The starting design is a helical minibinder of 85 residues, directed at a bacterial DUF4160 domain-containing protein.

Target sequence, possibly one domain of the protein: MTTKQLFRNKYRLEVREDDSPPMHAHLVGGSFDVLINLQTLACEGTFPRGLRDEVMAWVTANRNELIKEWKKWHQ

Starting design: MSESEKEELIELAKRVYEYPEFRRAFEEFVEYAKSGSDEAGEAYLLLLPIIASILAKDPELRRLYDESGFEKSDIIEMAYKLYGQ

This is the structural model for those sequences.
């Protein structure tokens, strides 16, 4: 897995090389694991309180690079 | 999330969706997202200030939003479930 960003020194935005389609990233830390679809930006799982807008703003601003990273691992 | 929290979020999303500026921008975002367009991220990002603007001019909706504990992206996600297919 490749950590693409760290939020609040605790929560990692990751792209995992062994995940199955559809293209997604994970926001993980503590008991949280949120799947973020990189094509649709739909999410599965519960975000840490108060972090969702910050994470989604970052993910959407960097969406094309995250897709590129996902495709690098899932050719 | 509880059923009462889900009902609150549905109400917030419906109220925001009634604003034409949100509806137009949201439909453009959904089209880009479904087509795999590189513009989908930028289109999503524009929804955040549009929601902020709606909340700034609608005090009753702003109160409901502030009391809910939800974030603007929660509203976008619910709008996606209700209107985005």
């Amino acid at each position: 897995m490749t950590t693409k960003q760290l939020f609040r020194n605790k929560y990692r935005l990751e792209v995992r090389e062994d995940d199955s389609p559809p293209m997604h990233a994970h926001l993980v830390g503590g008991s949280f694991d949120v799947l973020i679809n990189l094509q649709t930006l739909a999410c599965e799982g519960t975000f840490p309180r108060g972090l969702r807008d910050e994470v989604m703003a970052w993910v959407t601003a960097n969406r094309n690079e995250l897709i590129k990273e996902w495709k690098k691992w899932h050719q | 999330m509880s059923e009462s929290e889900k009902e609150e979020l549905i109400e917030l999303a419906k109220r925001v969706y009634e604003y034409p500026e949100f509806r137009r921008a949201f439909e453009e975002f959904v089209e880009y997202a479904k087509s795999g367009s590189d513009e989908a991220g930028e289109a999503y990002l524009l929804l955040l200030p549009i929601i902020a603007s709606i909340l700034a001019k609608d005090p009753e909706l702003r109160r409901l939003y502030d009391e809910s504990g939800f974030e603007k992206s929660d509203i976008i996600e619910m709008a996606y479930k209700l209107y985005g297919q």

On the binder's second and third helices, Phe29, Tyr44 and Leu45 cover a largely nonpolar target patch made of Leu41, Met56, Ala57, Thr60 and Ala61. Binder residues Glu71 to Glu77, running from a loop into the fifth helix, form hydrogen bonds and salt bridges around target Arg52 and Asp53.

Each trial alters the reference, meaning the best design so far, and is compared with it. All complexes here are modeled, and the binding outcomes are predicted from them, not measured.

## Trial 1: Position 48

Suppose someone changes binder leucine 48 to methionine, on the third helix, where leucine only grazes target Asp53 and Ala57. Would that be an upgrade for binding?

Result: Yes, a large predicted upgrade, and this becomes the reference. Met48 rests against target Asp53 and Met56. Its flexible, unbranched side chain probably reaches a surface that branched leucine cannot.

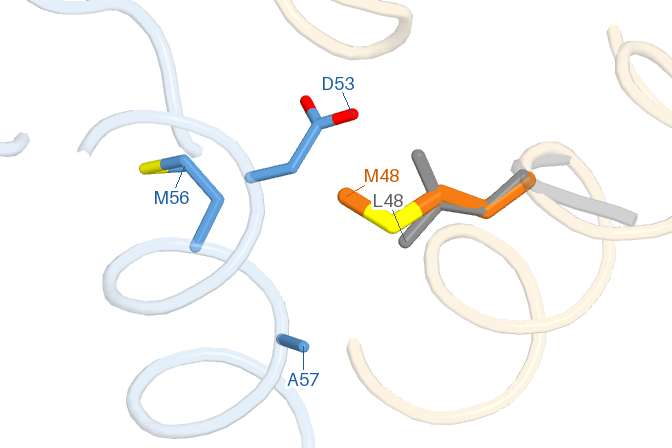
Binder leucine 48 to methionine, with the old side chain gray, the new one orange, and target Asp53, Met56 and Ala57 blue. Dashes in these pictures mark polar contacts in a single prediction; the text goes by what most predictions agree on, which may be fewer bonds.

## Trial 2: Positions 65 and 73

Binder Tyr65 brushes target Asp53, while binder Ser73 hydrogen-bonds to target Arg52 and Asp53 and lies against Met56. Would tyrosine 65 to methionine, with serine 73 to lysine, make the binder better?

Result: Probably not; it looks far worse in the prediction. The variant has no reliable placement on the target. A long, positive lysine may fit poorly beside target Arg52, though the two replacements are not tested apart.

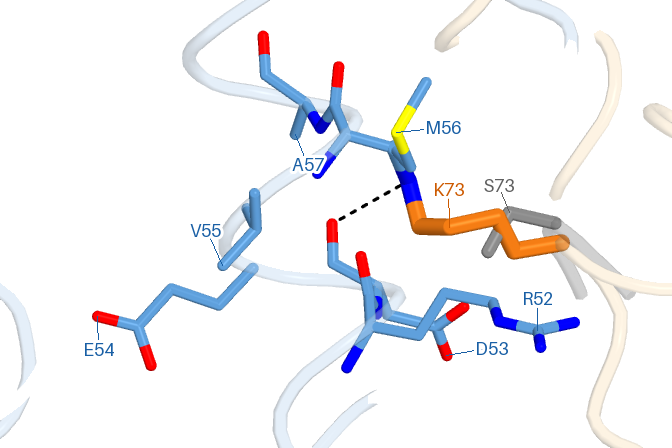
Binder serine 73 to lysine, with target Arg52 through Ala57.

## Trial 3: Positions 48, 72, 73 and 74

Binder Met48 contacts target Asp53 and Met56. The binder's Lys72 backbone and Ser73 hydrogen-bond to that aspartate, and its Asp74 forms a salt bridge with target Arg52. What happens to affinity with methionine 48 to threonine, lysine 72 to arginine, serine 73 to threonine and aspartate 74 to glutamate?

Result: Predicted affinity falls, and the reference stays. Arg72 gains a salt bridge to target Asp53 and Thr73 keeps serine's hydrogen bonds, but Thr48 loses steady contact and Glu74 lacks the salt bridge. Threonine's short reach at 48 is one plausible cause.

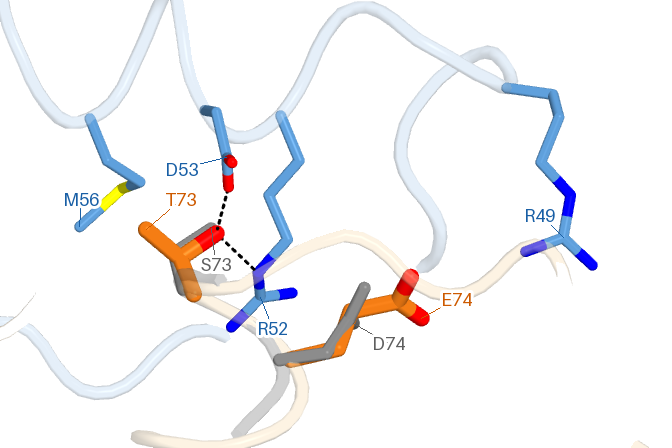
Binder serine 73 to threonine and aspartate 74 to glutamate, with target Arg49, Arg52, Asp53 and Met56.

## Trial 4: Positions 34, 45, 48 and 72

Suppose someone changes binder lysine 34 to threonine, leucine 45 to valine, methionine 48 to arginine and lysine 72 to phenylalanine. In that order, the old residues skim target Gln39; cover Ala57, Thr60 and Ala61; meet Asp53 and Met56; and bond through the backbone to Asp53. Would that be an upgrade?

Result: No, a large predicted downgrade. Val45 retains only target Thr60, and Arg48 shifts to target Ala57. Thr34 gains a backbone hydrogen bond and Phe72 keeps one, but binder Glu77 loses its salt bridge to target Arg52. Poorer packing along the target helix may contribute, though no single replacement can be blamed.

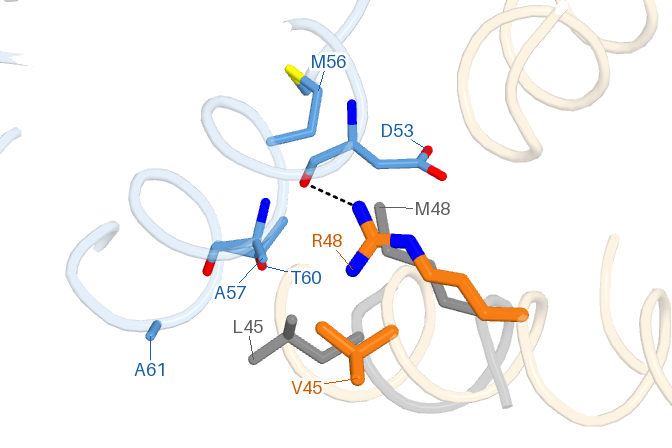
Binder methionine 48 to arginine and leucine 45 to valine, with target Asp53, Met56, Ala57, Thr60 and Ala61.

## Trial 5: Position 44

Binder Tyr44 lies across target Leu41, Met56 and Thr60. Would tyrosine 44 to arginine make the binder better?

Result: Probably not; predicted binding looks far worse. Arg44 reaches the same residues, but target Arg52 loses its hydrogen bond with binder Ser73 and its salt bridge with binder Glu77. A flexible, charged chain is likely a poor substitute for an aromatic ring on this mostly nonpolar patch.

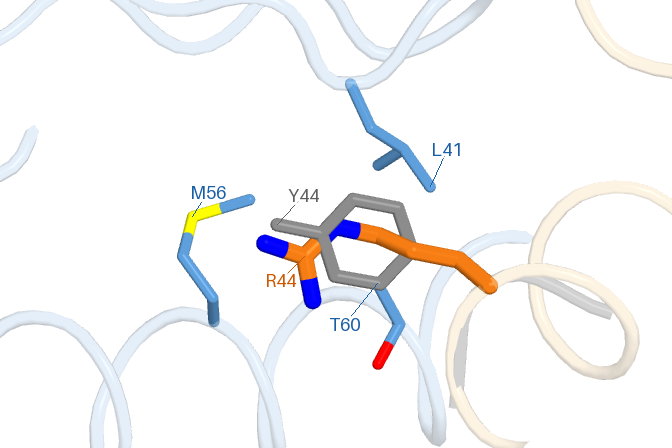
Binder tyrosine 44 to arginine, with target Leu41, Met56 and Thr60.

## Trial 6: Positions 40 and 44

Binder Ala40 lightly touches target Gln39, Leu41 and Arg63, a helical turn from where binder Tyr44 covers the nonpolar patch. What happens to affinity when alanine 40 to glycine and tyrosine 44 to phenylalanine are introduced?

Result: Predicted affinity falls sharply. No dependable bound arrangement emerges, so new contacts are unknown. Glycine may loosen the helix, or tyrosine's hydroxyl may matter; this pair cannot distinguish the two.

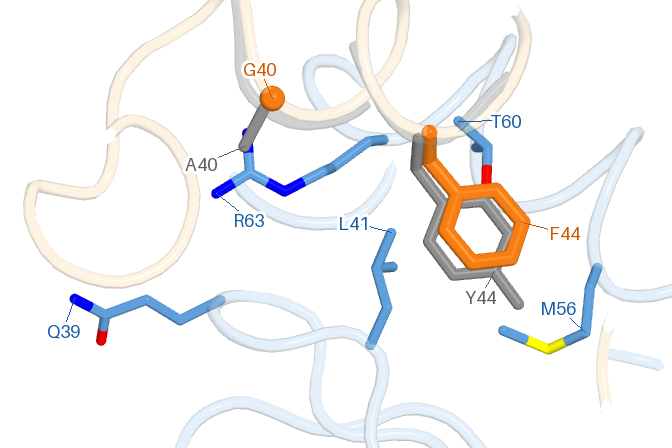
Binder tyrosine 44 to phenylalanine and alanine 40 to glycine, with target Gln39, Leu41, Met56, Thr60 and Arg63.

## Trial 7: Positions 41 and 77

Binder Gly41 sits just within reach of target Leu41, Thr60 and Arg63. Binder Glu77 contacts target Ala42, hydrogen-bonds to the Cys43 backbone and pairs with Arg52. Suppose someone changes glycine 41 to aspartate and glutamate 77 to aspartate. Would that be an upgrade?

Result: No, a steep predicted downgrade, with the binder's placement left uncertain. Asp41 may force a charge into a tight space, and Asp77 may be too short to span glutamate's partners.

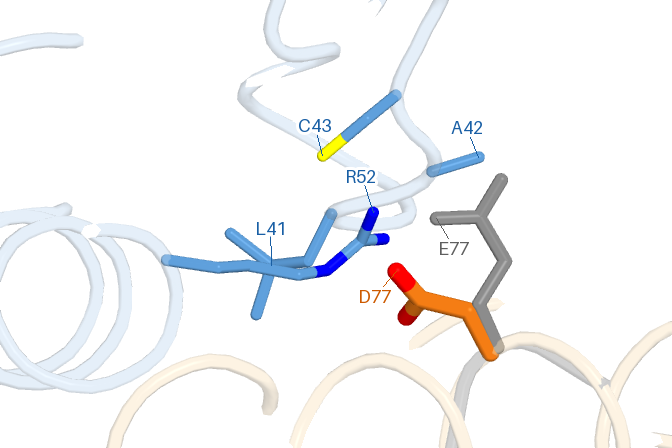
Binder glutamate 77 to aspartate, overlaid on the earlier design's pose, with target Leu41, Ala42, Cys43 and Arg52.

## Trial 8: Position 74

Binder Asp74, on the fifth helix, makes a salt bridge with target Arg52. Would aspartate 74 to tyrosine make the binder better?

Result: Probably not; predicted binding looks about the same, and the reference stays. Tyr74 leans on target Arg52 without the charge pairing. Either that bridge adds little, or a ring against the arginine makes up for it.

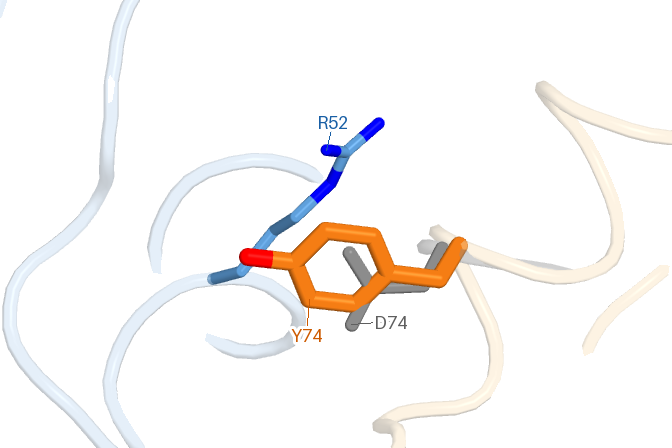
Binder aspartate 74 to tyrosine, with target Arg52.

## Trial 9: Position 69

Binder Gly69, in a loop, makes only glancing contact with target Arg49. What happens to affinity when glycine 69 to tyrosine is introduced?

Result: Predicted affinity holds roughly steady, so glycine stays. Tyr69 does settle against target Arg49, but contact between loops at the edge of the interface may be worth little.

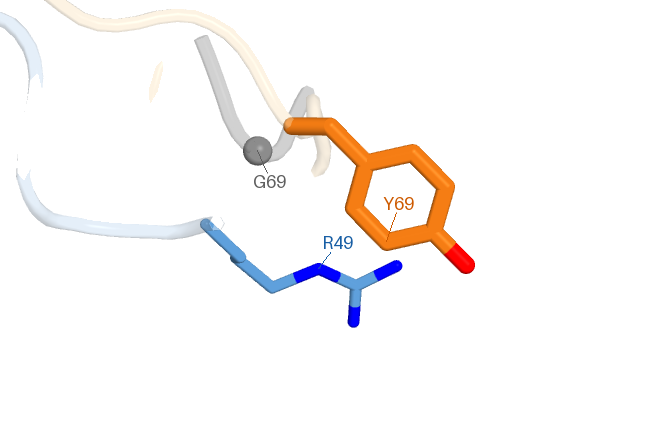
Binder glycine 69 to tyrosine, with target Arg49.

## Trial 10: Positions 31 and 45

Suppose someone changes binder glutamate 31 to arginine and leucine 45 to glutamine. Glu31 has no lasting target contact, while Leu45 covers target Ala57, Thr60 and Ala61. Would that be an upgrade?

Result: Yes, a predicted upgrade, and both replacements enter the reference. Gln45 hydrogen-bonds to target Thr60 and the Ala57 backbone while still touching Thr60 and Ala61. Arg31 stays off the target, but the binder gains contacts elsewhere with target Gln39 and Thr40. Glutamine's amide plausibly helps by satisfying polar groups that leucine can only cover, although its effect is not isolated.

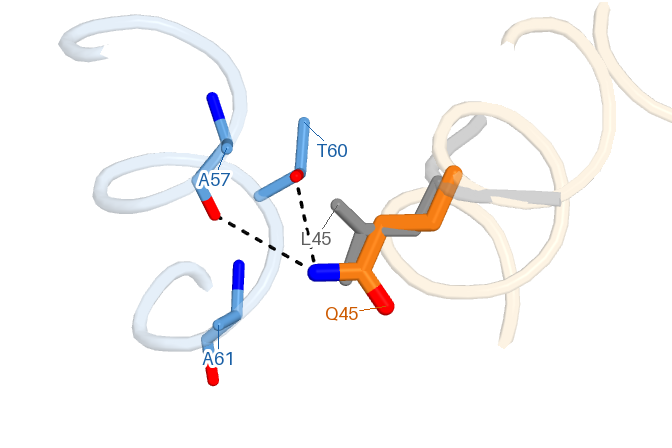
Binder leucine 45 to glutamine, with target Ala57, Thr60 and Ala61.

## Trial 11: Positions 27 and 64

Binder Glu27 and Leu64, on the second and fourth helices, make no steady contact with the target. Would glutamate 27 to lysine, with leucine 64 to alanine, make the binder better?

Result: Probably not; the prediction is about unchanged, and neither is kept. The new residues also stay off the target. Binder Ser73 loses its hydrogen bond to target Arg52, which suggests that this bond is dispensable.

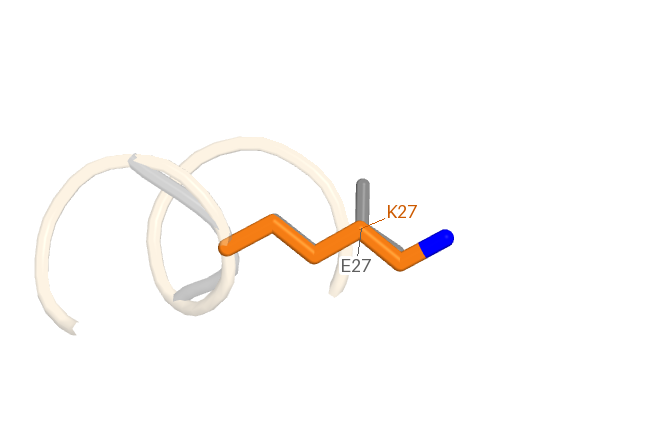
Binder glutamate 27 to lysine, with no target residue close enough to draw.

## Trial 12: Positions 6 and 7

Binder Lys6 and Glu7 sit on the first helix, away from the interface. What happens to affinity with lysine 6 to arginine and glutamate 7 to lysine?

Result: Computed affinity holds about steady, and the reference stays. Neither new side chain engages the target, which probably explains why even a charge reversal matters so little.

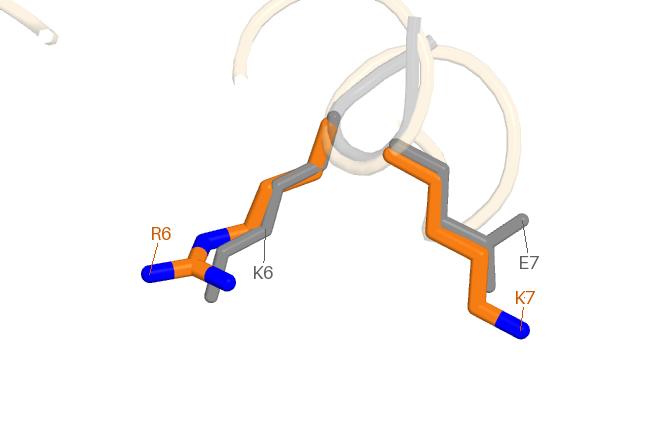
Binder lysine 6 to arginine and glutamate 7 to lysine, with no target residue near enough to show.

## Trial 13: Position 57

Suppose someone changes binder lysine 57 to arginine, at a third-helix site without regular target contact. Would that be an upgrade?

Result: No, more of a wash in the prediction, so lysine stays. Arginine keeps the charge and finds no target partner either, so the interface likely feels no difference.

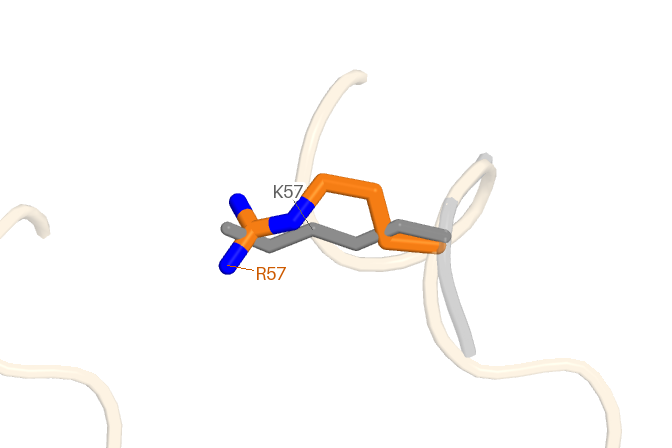
Binder lysine 57 to arginine, with no target residue within drawing range.

## Trial 14: Positions 8, 42, 49 and 72

Binder Glu8, Glu42 and Pro49 have no stable target contacts, while the binder's Lys72 backbone hydrogen-bonds to target Asp53. Would glutamate 8 to alanine, glutamate 42 to proline, proline 49 to glutamate and lysine 72 to leucine make the binder better?

Result: Probably, yes; predicted binding improves, and all four join the reference. Leu72 keeps the backbone bond and now also presses against target Asp53, while the other three remain out of contact. Binder Asp38 loses a backbone bond to target Asn64, and binder Gln45 parts from target Ala61. Leucine's packing may help, as may moving a proline from the middle of the third helix toward its start, where proline is usually better tolerated. The credit cannot be assigned.

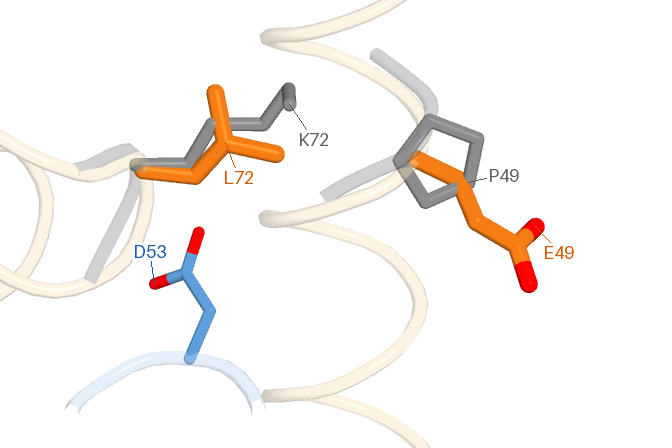
Binder lysine 72 to leucine and proline 49 to glutamate, with target Asp53.

## Trial 15: Positions 40, 69, 71 and 72

Binder Glu71 hydrogen-bonds to the target backbone from Gly50 to Asp53, despite lying near that aspartate's like charge. Binder Leu72 also meets target Asp53, while binder Ala40 skims target Gln39, Leu41 and Arg63, and binder Gly69 brushes target Arg49. What happens to affinity with alanine 40 to leucine, glycine 69 to aspartate, glutamate 71 to lysine and leucine 72 to isoleucine?

Result: Predicted affinity falls steeply, and the modeled complex is too uncertain to read. Glu71 probably caps the start of a target helix, accepting hydrogen bonds from backbone NH groups as lysine's side chain cannot. Crowding by Leu40, or the other replacements, could also contribute.

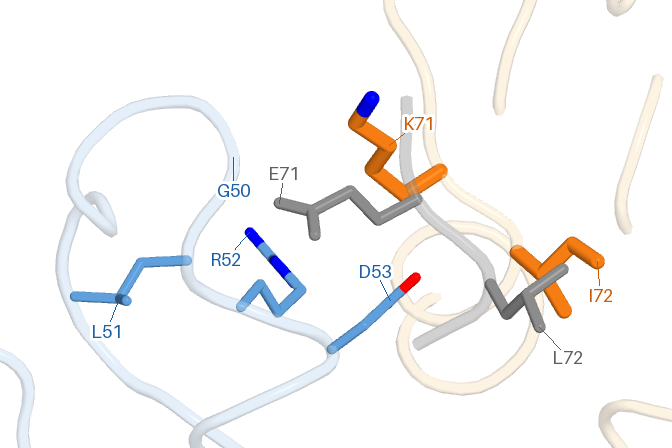
Binder glutamate 71 to lysine and leucine 72 to isoleucine, with target Gly50, Leu51, Arg52 and Asp53.

## Trial 16: Position 41

Suppose someone changes binder glycine 41 to leucine, where the third helix just grazes target Leu41, Thr60 and Arg63. Would that be an upgrade?

Result: No, a large predicted downgrade. The binder finds no convincing position on the target. Glycine probably permits a close approach that a larger side chain blocks, which also fits the variant carrying aspartate here.

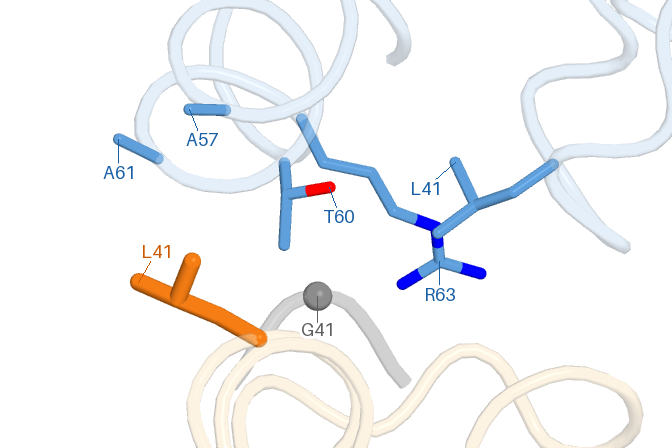
Binder glycine 41 to leucine, with target Leu41, Ala57, Thr60, Ala61 and Arg63.

## Trial 17: Position 59

Binder Pro59, on the fourth helix, has no consistent target contact. Would proline 59 to glycine make the binder better?

Result: Probably not; predicted binding looks much the same, and proline stays. Gly59 is also clear of the target, and any added flexibility seems tolerated.

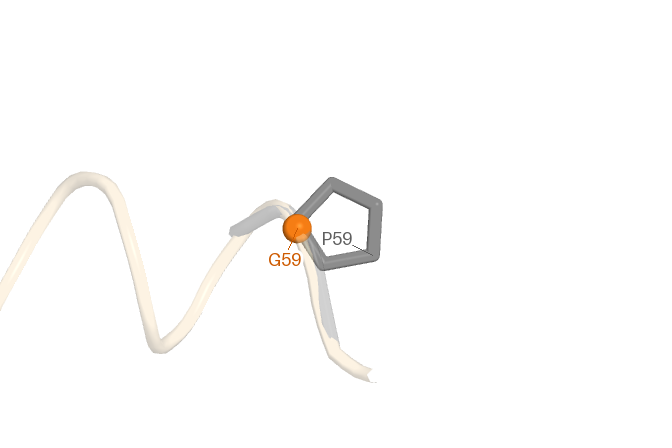
Binder proline 59 to glycine, with no target residue close enough to appear.

## The final design and what the target wants

The best design comes from trial 14. It has a confidently modeled interface and is predicted to bind far better than the start. It carries glutamate 8 to alanine, glutamate 31 to arginine, glutamate 42 to proline, leucine 45 to glutamine, leucine 48 to methionine, proline 49 to glutamate and lysine 72 to leucine.

Final sequence: MSESEKEALIELAKRVYEYPEFRRAFEEFVRYAKSGSDEAGPAYQLLMEIIASILAKDPELRRLYDESGFELSDIIEMAYKLYGQ

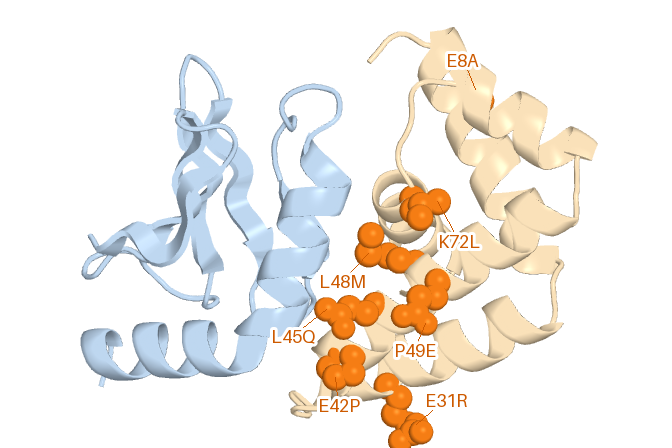
The final complex, with the target pale blue, the binder pale orange and side chains that differ from the start as orange spheres.

On the binder's third helix, the predictions favor glycine at 41, tyrosine at 44 over target Leu41, Met56 and Thr60, and methionine at 48 against target Asp53. Each preference is supported by a single replacement. Glutamine at 45, hydrogen-bonding to target Ala57 and Thr60, is favored as part of a pair.

Around the binder's fifth helix, the evidence comes mostly from combined replacements. It favors Glu71 against the start of the target helix, Leu72 and a small hydrogen-bonding Ser73 beside target Asp53, and Glu77 spanning target Cys43 and Arg52. Binder positions 69 and 74 accept tyrosine without predicted gain, and trials confined to sites off the interface change little.

The predictions argue against bulk at binder position 41 and arginine at 44, and more tentatively against threonine or arginine at 48, lysine at 71 or 73, and a shorter acid at 77.